Nanobody design against a bacterial glutaredoxin

Target, bacterial glutaredoxin: MPQVKVYTTAYCPYCVRAKSLLTNKGVPFDEINLEGKHQELLDLKEKTGMRTVPQIFVGDHFVGGFQELSAINQSGELDRLLNQD

Starting nanobody, numbered sequentially along the chain: QVQLVESGGGSVQAGGSLRLSCAASGKTFSIDWWGWFRQAPGKEREGVAALFVPEGSTYYADSVKGRFTVSLDNAKNTVYLQMNSLKPEDTALYYCAAGDEEEAGSFTELFYDYWGQGTQVTVSA

The predicted pose of the binder on its target:
């Protein structure tokens, strides 16, 4: 199973929703909390083109934020990504 | 395309109160986050209070919790910061900020798109 990563900050309503989606689905993930880590947030933005959190990865695949995670969960694409390798 | 103007700053004795206002103008849109930040002399700017519009949720830094209240008059596109029981440590330049992305954190400056020029609050002992 590919490693799932969730980049977060504190006081982030959609970070909570993203983690809850994964927890309720039984998907293990690593949370990377970037609160107060200005440079790391800028580095993540340069890598993904997205400046906000959450940011979710399944292996090397960038999913996006909560809206994207929720959409691919409902469509079945998340299950396909999780069953790779 | 959004301009934010803070007002209501001033000088007050410790224990006093002030109410800051932040009016949005221009082509105002679906602002999802309002934030108040402050910068004291010699310190980095820090988040103070924030409001998440879709849920009406409010968030406060521990140092101001119970003393400050953020509120929104959505019809006027104006956010307020009621500051009670003021302390000398609250002396700072206070900034209003607004963001138009729901998926954001409350005290992360990078997530806010629009910023005011600030209003000074001075609390004397």
């Amino acid at each position: 199973m590919p490693q799932v990563k969730v980049y977060t900050t504190a006081y982030c309503p959609y970070c909570v929703r993203a983690k809850s989606l994964l927890t309720n689905k039984g998907v293990p993930f690593d949370e990377i909390n970037l609160e107060g880590k200005h440079q790391e947030l800028l580095d993540l933005k340069e890598k993904t083109g997205m400046r906000t959190v959450p940011q979710i990865f399944v292996g090397d695949h960038f999913v996006g934020g909560f809206q994207e995670l929720s959409a691919i969960n409902q469509s079945g694409e998340l299950d396909r990504l999780l069953n790779q390798d | 395309q959004v301009q934010l103007v803070e007002s209501g700053g001033g000088s007050v004795q410790a224990g006093g109160s002030l109410r800051l206002s932040c009016a949005a103008s221009g082509k105002t849109f679906s602002i999802d986050w309002w934030g108040w930040f402050r910068q004291a002399p010699g310190k980095e700017r820090e988040g103070v209070a924030a409001l998440f519009v879709p849920e009406g949720s409010t968030y406060y830094a521990d140092s101001v919790k119970g003393r400050f209240t953020v509120s929104l008059d959505n019809a006027k596109n104006t956010v307020y910061l009621q500051m009670n029981s003021l302390k000398p440590e609250d002396t700072a330049l206070y900034y209003c900020a607004a963001g138009d992305e729901e998926e954001a954190g409350s005290f992360t400056e990078l997530f806010y798109d629009y910023w005011g020029q600030g209003t000074q609050v001075t609390v004397s002992a």

All structures and outcomes here are computed rather than measured, with each effect taken from a comparison of predicted interfaces.

Step 1. The swap is Glu103Asn, in the nanobody's CDR3. Glu103 lies against target Tyr14, Pro54, Gly65 and Phe66 and hydrogen-bonds to the backbone of Phe66 and Gln67, close to the like-charged Glu68; its own backbone bonds to target Thr52. Predicted binding is weaker, and the starting design remains the parent, the running best on which each step builds. Asn103 makes only a hydrogen bond to target Gln67, and binder Leu110 no longer rests against target Arg51. Target Phe66 and Gln67 begin a helix, where exposed backbone NH groups typically welcome a carboxylate, so a shorter, neutral side chain probably gives up more than it saves in repulsion.

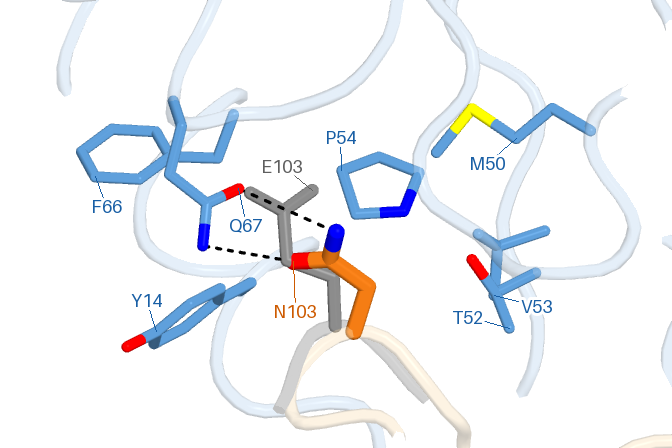
Glu103Asn among target Tyr14, Thr52, Pro54, Phe66 and Gln67, with the old side chain gray, the new one orange and the target's residues blue. The close-ups each come from a single predicted structure, whose polar contacts are dashed; the discussion ignores those that don't recur across predictions.

Step 2. Two CDR3 swaps go in together, Glu101Leu and Thr108Asn. Glu101 rests on target Thr52, while Thr108 only grazes target Thr9, Glu35 and Leu41. Computed binding goes down sharply, and neither swap is kept. The variant has no reliable predicted placement on the target, so its contacts cannot be read. Losing a polar group at 101 or adding a more polar one at 108 could each be costly, but this step cannot separate them.

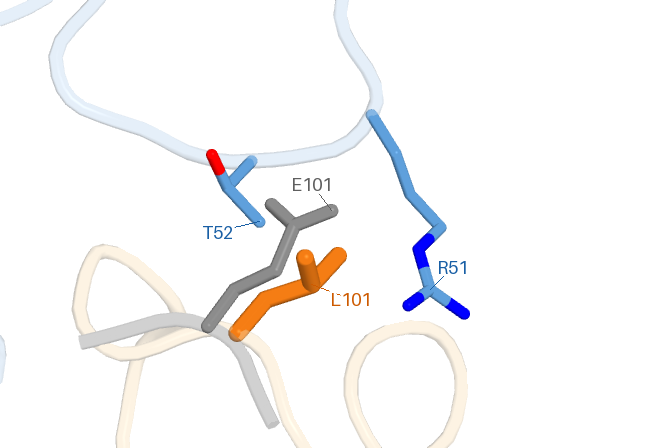
Position 101 in the Glu101Leu swap, beside target Arg51 and Thr52.

Step 3. Asp32Lys in CDR1 is combined with Glu102Leu in CDR3. Asp32 has no consistent contact with the target; Glu102 both hydrogen-bonds to target Tyr14 and lies against it. The pair is predicted to strengthen binding greatly, and this variant becomes the parent. Leu102 keeps the packing with Tyr14 without the hydrogen bond, and Lys32 also makes no lasting contact. Elsewhere, binder Glu101 settles against target Arg51, while binder Phe111 loses its backbone bond to that arginine. Leucine is a reasonable partner for an aromatic ring, and the two swaps also make the binder less negative. The contacts do not explain so large a gain, however, and neither swap can be credited alone.

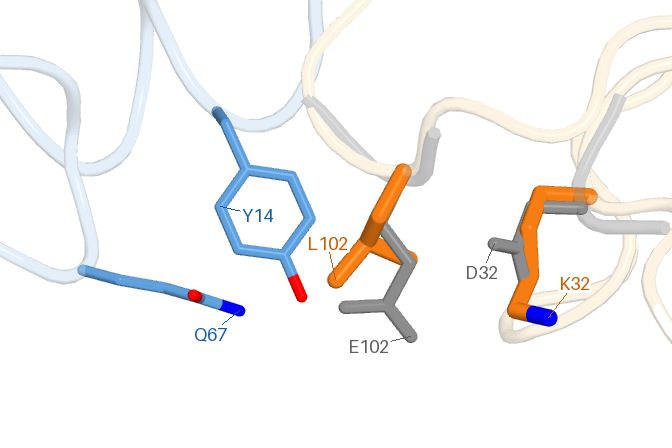
The Glu102Leu and Asp32Lys variant, shown with target Tyr14 and Gln67.

Step 4. Leu102Met replaces the leucine that sits against target Tyr14. Predicted binding is essentially unchanged, so the parent keeps Leu102. Methionine lies against the same tyrosine. Binder Glu103 gains a backbone-to-backbone hydrogen bond with target Val53 but leaves Pro54, and binder Phe111 leaves target Thr9. The tyrosine seems to accept a branched or an unbranched nonpolar neighbor about equally.

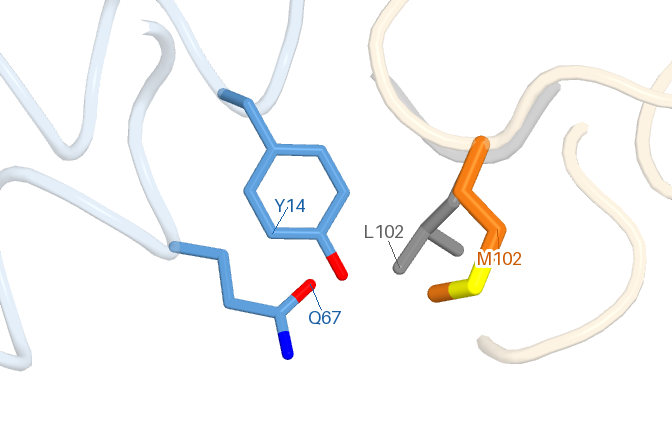
Leu102Met next to target Tyr14 and Gln67.

Step 5. The swap is Glu101Thr. In the parent, Glu101 forms a salt bridge with target Arg51 and rests against both Arg51 and Thr52. Computed binding stays about level, and Glu101 is retained. Thr101 hydrogen-bonds to the arginine and still touches target Thr52, while binder Glu103 again trades contact with target Pro54 for a backbone bond to Val53. A neutral hydrogen bond apparently substitutes for the salt bridge, perhaps because binder Asp113 also offers Arg51 a negative charge.

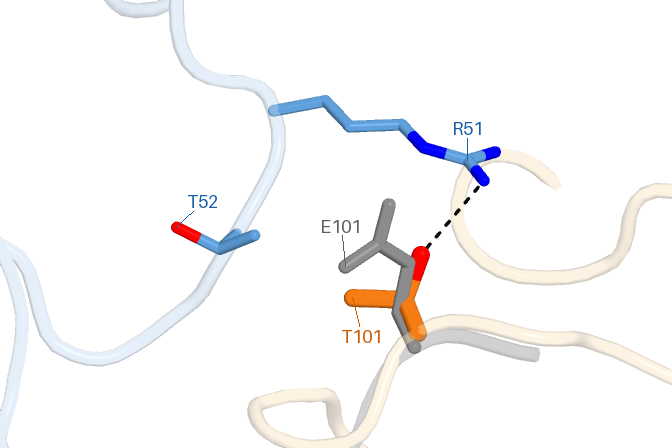
Glu101Thr with target Arg51 and Thr52.

Step 6. Glu103Asn is now made in the parent carrying Lys32 and Leu102. Here too, Glu103 lies against target Tyr14, Pro54, Gly65 and Phe66 and bonds to the backbone of Phe66 and Gln67. Predicted binding is much weaker, and the swap is dropped. Asn103 touches target Tyr14 and hydrogen-bonds to Gln67, with a backbone bond to Thr52, but glutamate's bonds to the start of the helix are gone. Binder Ser106 gains contact with target Tyr11, and binder Glu101 loses its packing against target Arg51. A loss in both backgrounds suggests that asparagine cannot reproduce glutamate's hold on the helix.

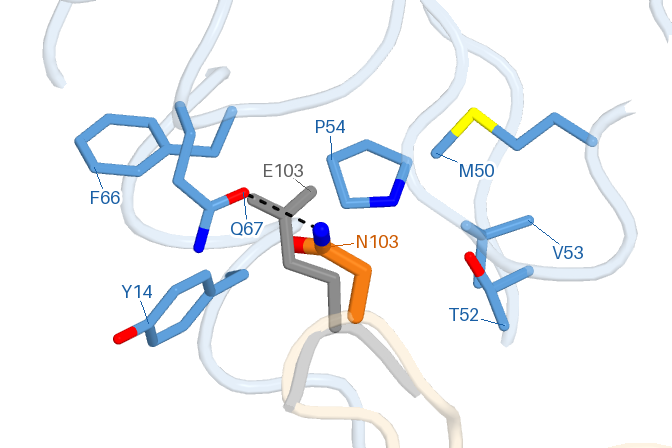
Glu103Asn in the Lys32 and Leu102 background, with target Tyr14, Thr52, Pro54, Phe66 and Gln67.

Step 7. Gly105Gln adds a side chain to a CDR3 position that lightly brushes target Thr9, Ala10, Tyr11, Cys12 and Val53. The swap is predicted to weaken binding severely, so Gly105 stays. The prediction no longer settles on a trustworthy complex. With the target so close around the glycine, there is probably no room for glutamine, and the loop may also depend on backbone angles that glycine adopts most easily.

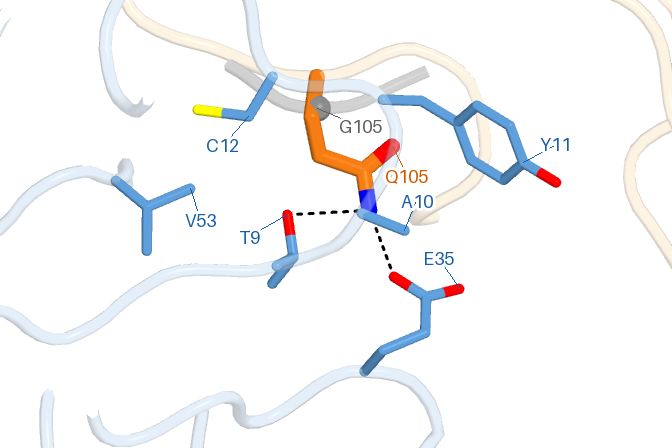
Gly105Gln beside target Thr9, Ala10, Tyr11, Cys12 and Val53.

Step 8. Ala104Leu and Phe111Arg are made together in CDR3. Ala104 is in faint contact with target Tyr11, Cys12, Pro13 and Val53, and Phe111 lies against target Thr9, Arg51, Thr52 and Val53. Computed binding falls steeply, and the parent is unchanged. The variant's position on the target is too uncertain to assign contacts. Leucine may crowd the space near target Cys12, and arginine would put a positive charge beside target Arg51 in place of an aromatic ring. Either could account for the loss.

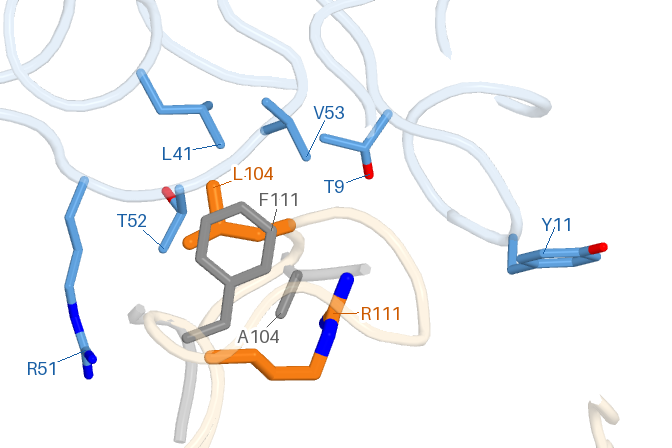
The Ala104Leu and Phe111Arg variant laid onto the parent's pose, with target Thr9, Tyr11, Arg51, Thr52 and Val53.

Step 9. Phe52Trp enlarges the CDR2 ring that rests on target Pro13 and Tyr14. Predicted binding is weaker, and Phe52 is retained. Tryptophan touches the same target residues, while binder Glu103 loses contact with target Pro54. That loss also appears in steps with no change in predicted binding, so the contacts leave the decline largely unexplained. The larger ring may simply fit less well.

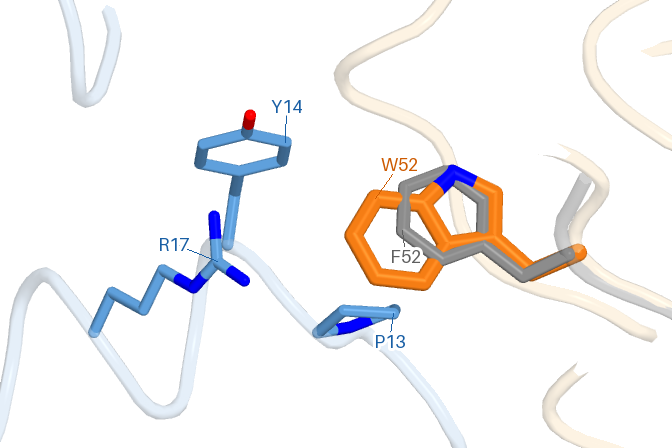
Phe52Trp near target Pro13, Tyr14 and Arg17.

Step 10. Glu103Asp shortens by one carbon the side chain that spans target Tyr14, Pro54 and Gly65 and reaches the backbone of Phe66 and Gln67. Computed binding goes down by a large margin, and the swap is discarded. Asp103 is left with only a backbone hydrogen bond to target Thr52. Binder Phe111 regains its backbone bond to target Arg51, but binder Glu101 and Leu110 both lose their packing against that residue. Since aspartate keeps the charge and fares poorly, as asparagine does, the position seems to need glutamate's length to reach the helix.

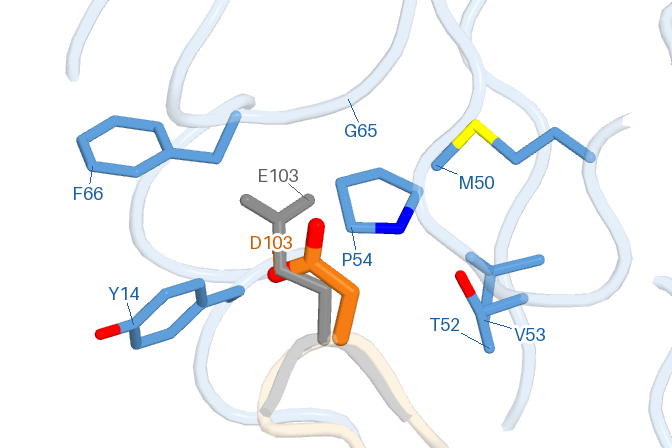
Glu103Asp with target Tyr14, Thr52, Pro54, Gly65 and Phe66.

Step 11. The swap is Phe52Lys, again at the binder ring that covers target Pro13 and Tyr14. It is predicted to weaken binding greatly, and the parent stands. No dependable binding arrangement emerges. A flexible, charged side chain is probably a poor cover for these target rings, and it would bring a positive charge near target Arg17. Taken with the tryptophan result, this suggests that both the size and the nonpolar face of phenylalanine matter.

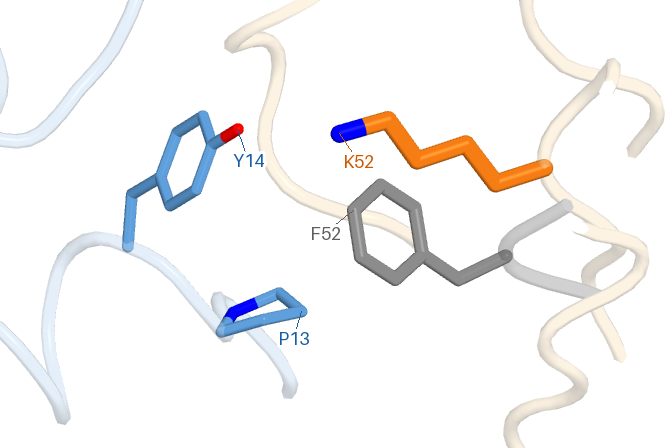
Phe52Lys beside target Pro13 and Tyr14.

Step 12. Thr108Ile changes a CDR3 residue that only skims target Thr9, Glu35 and Leu41. Predicted binding is stronger, and the variant becomes the new parent. Ile108 sits against target Thr9 and Glu35, and binder Leu110 now reaches target Leu41. Binder Glu103 gains the backbone bond to target Val53 while leaving Pro54 and Gly65, and binder Glu101 loses its packing against target Arg51. Isoleucine keeps threonine's branched shape but is larger and nonpolar, so it likely fills space that threonine leaves open.

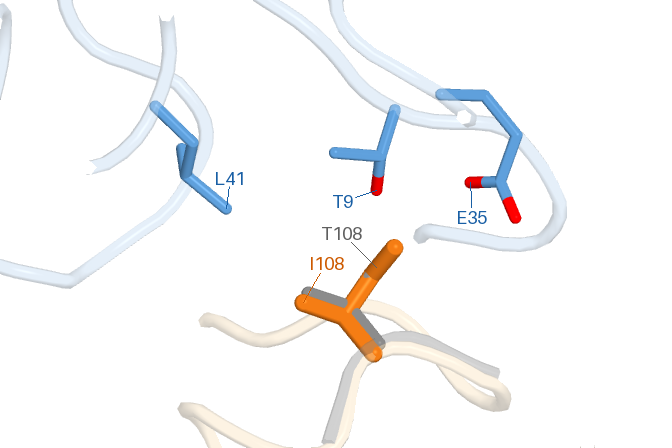
Thr108Ile with target Thr9, Glu35 and Leu41.

Step 13. Gly105Ser is paired with Leu110Glu. Gly105 lies just within reach of target Thr9 through Cys12 and Val53; Leu110 rests on target Leu41, Leu42 and Arg51, with a backbone hydrogen bond to Arg51. Computed binding goes down, and both swaps are left behind. Ser105 hydrogen-bonds to target Thr9 and touches Cys12. Glu110 keeps the backbone bond but lies against target His38 and hydrogen-bonds to it, giving up the target leucines. Binder Glu103 shifts its backbone bond from target Val53 to Thr52. The new polar contacts may not repay the lost nonpolar packing or any crowding at 105, though the share of each swap is unknown.

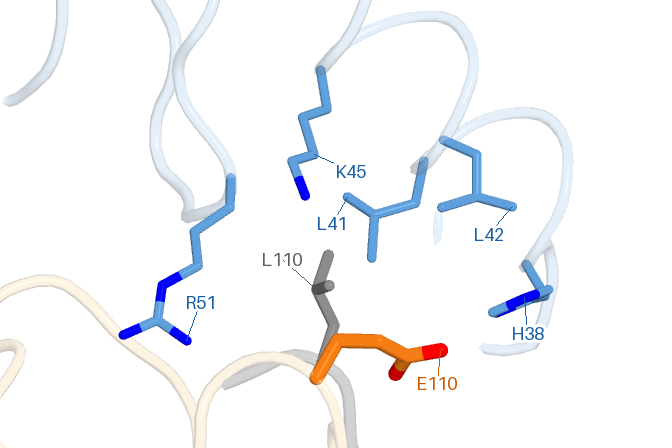
Position 110 in the Leu110Glu swap, with target His38, Leu41, Leu42, Lys45 and Arg51.

Step 14. Ser106Ala removes the hydroxyl from a CDR3 residue whose backbone hydrogen-bonds to the backbone of target Tyr11. The swap is predicted to strengthen binding and is carried into the parent. Ala106 preserves that bond and also nestles against Tyr11, with no other contacts changing. The serine hydroxyl has no evident partner on the target, so a plain methyl group probably suits the tyrosine better and costs less to shield from water.

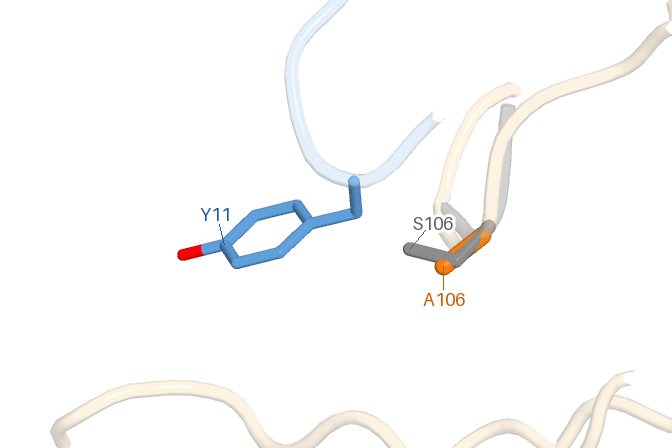
Ser106Ala next to target Tyr11.

Step 15. Phe107Ile replaces the neighboring CDR3 ring, which also leans on target Tyr11. Predicted binding hardly moves, and the parent keeps Phe107. Ile107 still touches the tyrosine. Binder Ile108 gains contact with target Leu41, while binder Leu110 leaves target Leu42 and binder Glu101 loses its salt bridge to target Arg51. Nonpolar bulk appears sufficient here, with no clear need for an aromatic ring.

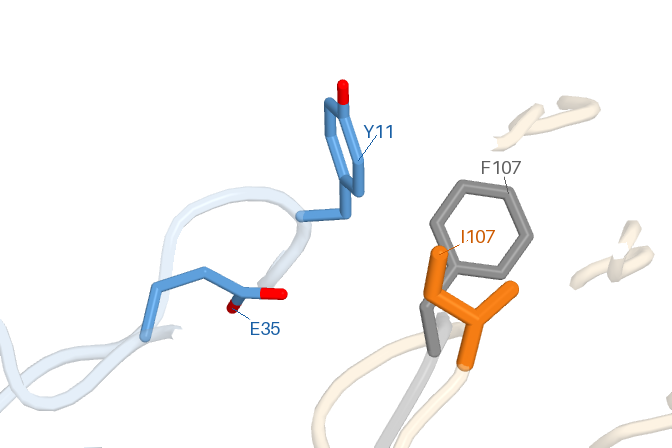
Phe107Ile with target Tyr11 and Glu35.

Step 16. Glu55Tyr in CDR2 goes in with Phe111Glu in CDR3. Glu55 forms a salt bridge with target Arg17, and Phe111 lies against target Arg51, Thr52 and Val53. Predicted binding is far weaker, and neither swap is adopted. The variant cannot be placed on the target with any certainty. One swap removes a charge pair and the other puts a carboxylate on a partly nonpolar surface. Both variants with a charged residue at 111 fare badly, but each carries a second swap, so the case for phenylalanine is only suggestive.

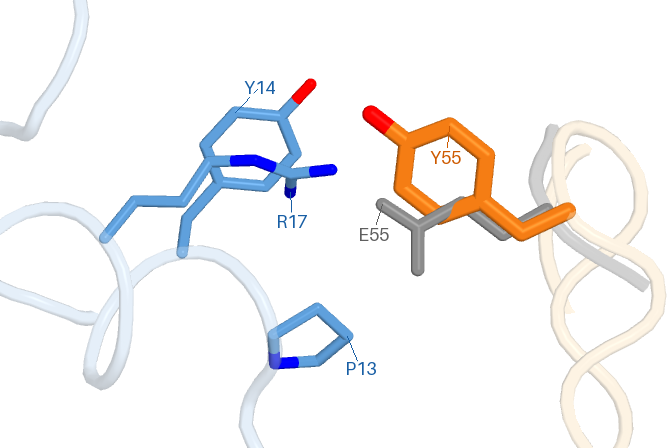
Glu55Tyr, with the variant laid onto the parent's pose, near target Pro13, Tyr14 and Arg17.

Step 17. Leu102Glu restores the starting residue at 102, alongside Leu110Ile. Leu102 touches target Tyr14, and Leu110 rests on target Leu41, Leu42 and Arg51 while bonding to Arg51 through its backbone. Computed binding is about the same, so the parent is kept. Glu102 hydrogen-bonds to Tyr14 again, and Ile110 retains Leu41 and the backbone bond. Binder Glu103 and Ile108 gain contact with target Thr52 and Leu41, respectively, while target Arg51 loses its salt bridge with binder Glu101 and its contact with binder Phe111. The swaps may offset each other, or both may be tolerated, which is a further reason not to assign the gain in step 3 to Leu102 alone.

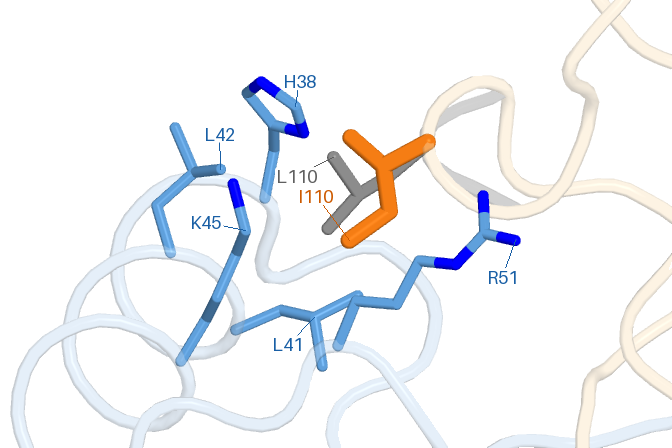
Position 110 in the Leu110Ile swap, with target His38, Leu41, Leu42, Lys45 and Arg51.

Step 18. Phe107Ile is combined with Leu110Phe. Phe107 leans on target Tyr11, and Leu110 covers target Leu41, Leu42 and Arg51. The pair is predicted to leave binding much as it is, and the parent does not change. Ile107 stays on Tyr11. Phe110 keeps leucine's contacts, including the backbone bond to Arg51, and extends to target Lys45, while binder Glu101 loses its salt bridge. Because Phe107Ile alone makes little difference, the larger ring at 110 seems to be accommodated without a net benefit.

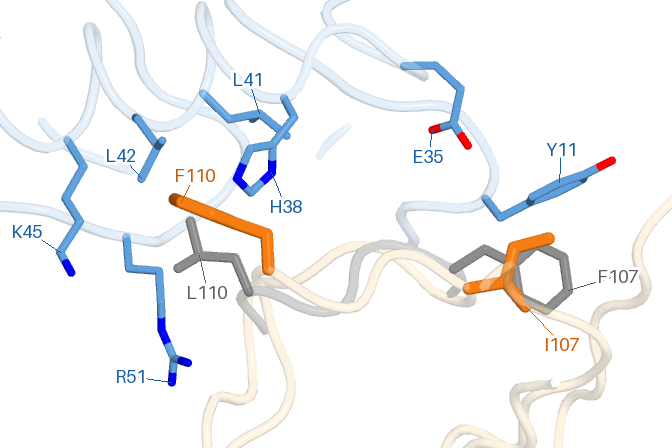
Leu110Phe and Phe107Ile with target Tyr11, Leu41, Leu42, Lys45 and Arg51.

The best design overall is the parent from step 14, carrying Asp32Lys, Glu102Leu, Ser106Ala and Thr108Ile. Its predicted binding is much stronger than that of the starting nanobody, and its interface is modelled with confidence.

Final nanobody: QVQLVESGGGSVQAGGSLRLSCAASGKTFSIKWWGWFRQAPGKEREGVAALFVPEGSTYYADSVKGRFTVSLDNAKNTVYLQMNSLKPEDTALYYCAAGDELEAGAFIELFYDYWGQGTQVTVSA

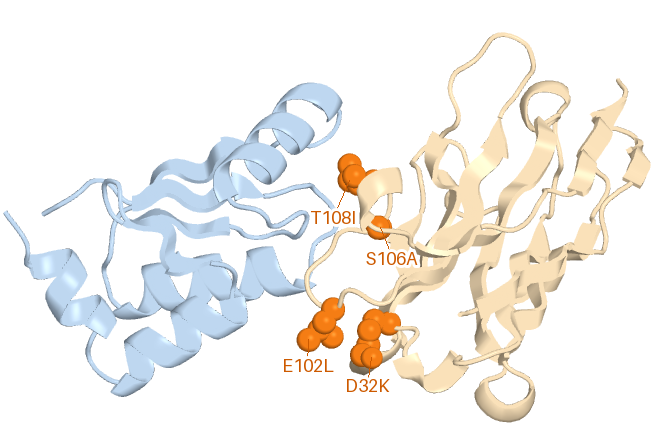
The whole final complex, with the target pale blue, the binder pale orange and the side chains that differ from the start as orange spheres.

Against this target, the predictions favor an interface carried mainly by CDR3. The clearest preference is for Glu103, long enough to reach the backbone of target Phe66 and Gln67 despite the nearby Glu68. In CDR2, Phe52 is favored over both a larger ring and a charged side chain on target Pro13 and Tyr14. Modest nonpolar swaps help at the CDR3 contacts, with Ala106 against target Tyr11 and Ile108 against target Thr9. Lys32 and Leu102 are supported as a pair.

There is latitude elsewhere in the binder: glutamate or threonine at 101 facing target Arg51, leucine or methionine at 102, phenylalanine or isoleucine at 107, and apparently several nonpolar shapes at 110 near target Leu41. Binder Trp33 on target Pro13, Tyr59 on target Tyr11 and Asp113 paired with target Arg51 also contribute contacts, though none is varied.

The predictions argue against shortening Glu103, replacing Phe52 with tryptophan or lysine, and putting a long side chain at Gly105. With less certainty, since the evidence comes from paired swaps, they also favor keeping Ala104 small, leaving 110 and 111 uncharged, and preserving the salt bridge from binder Glu55 to target Arg17.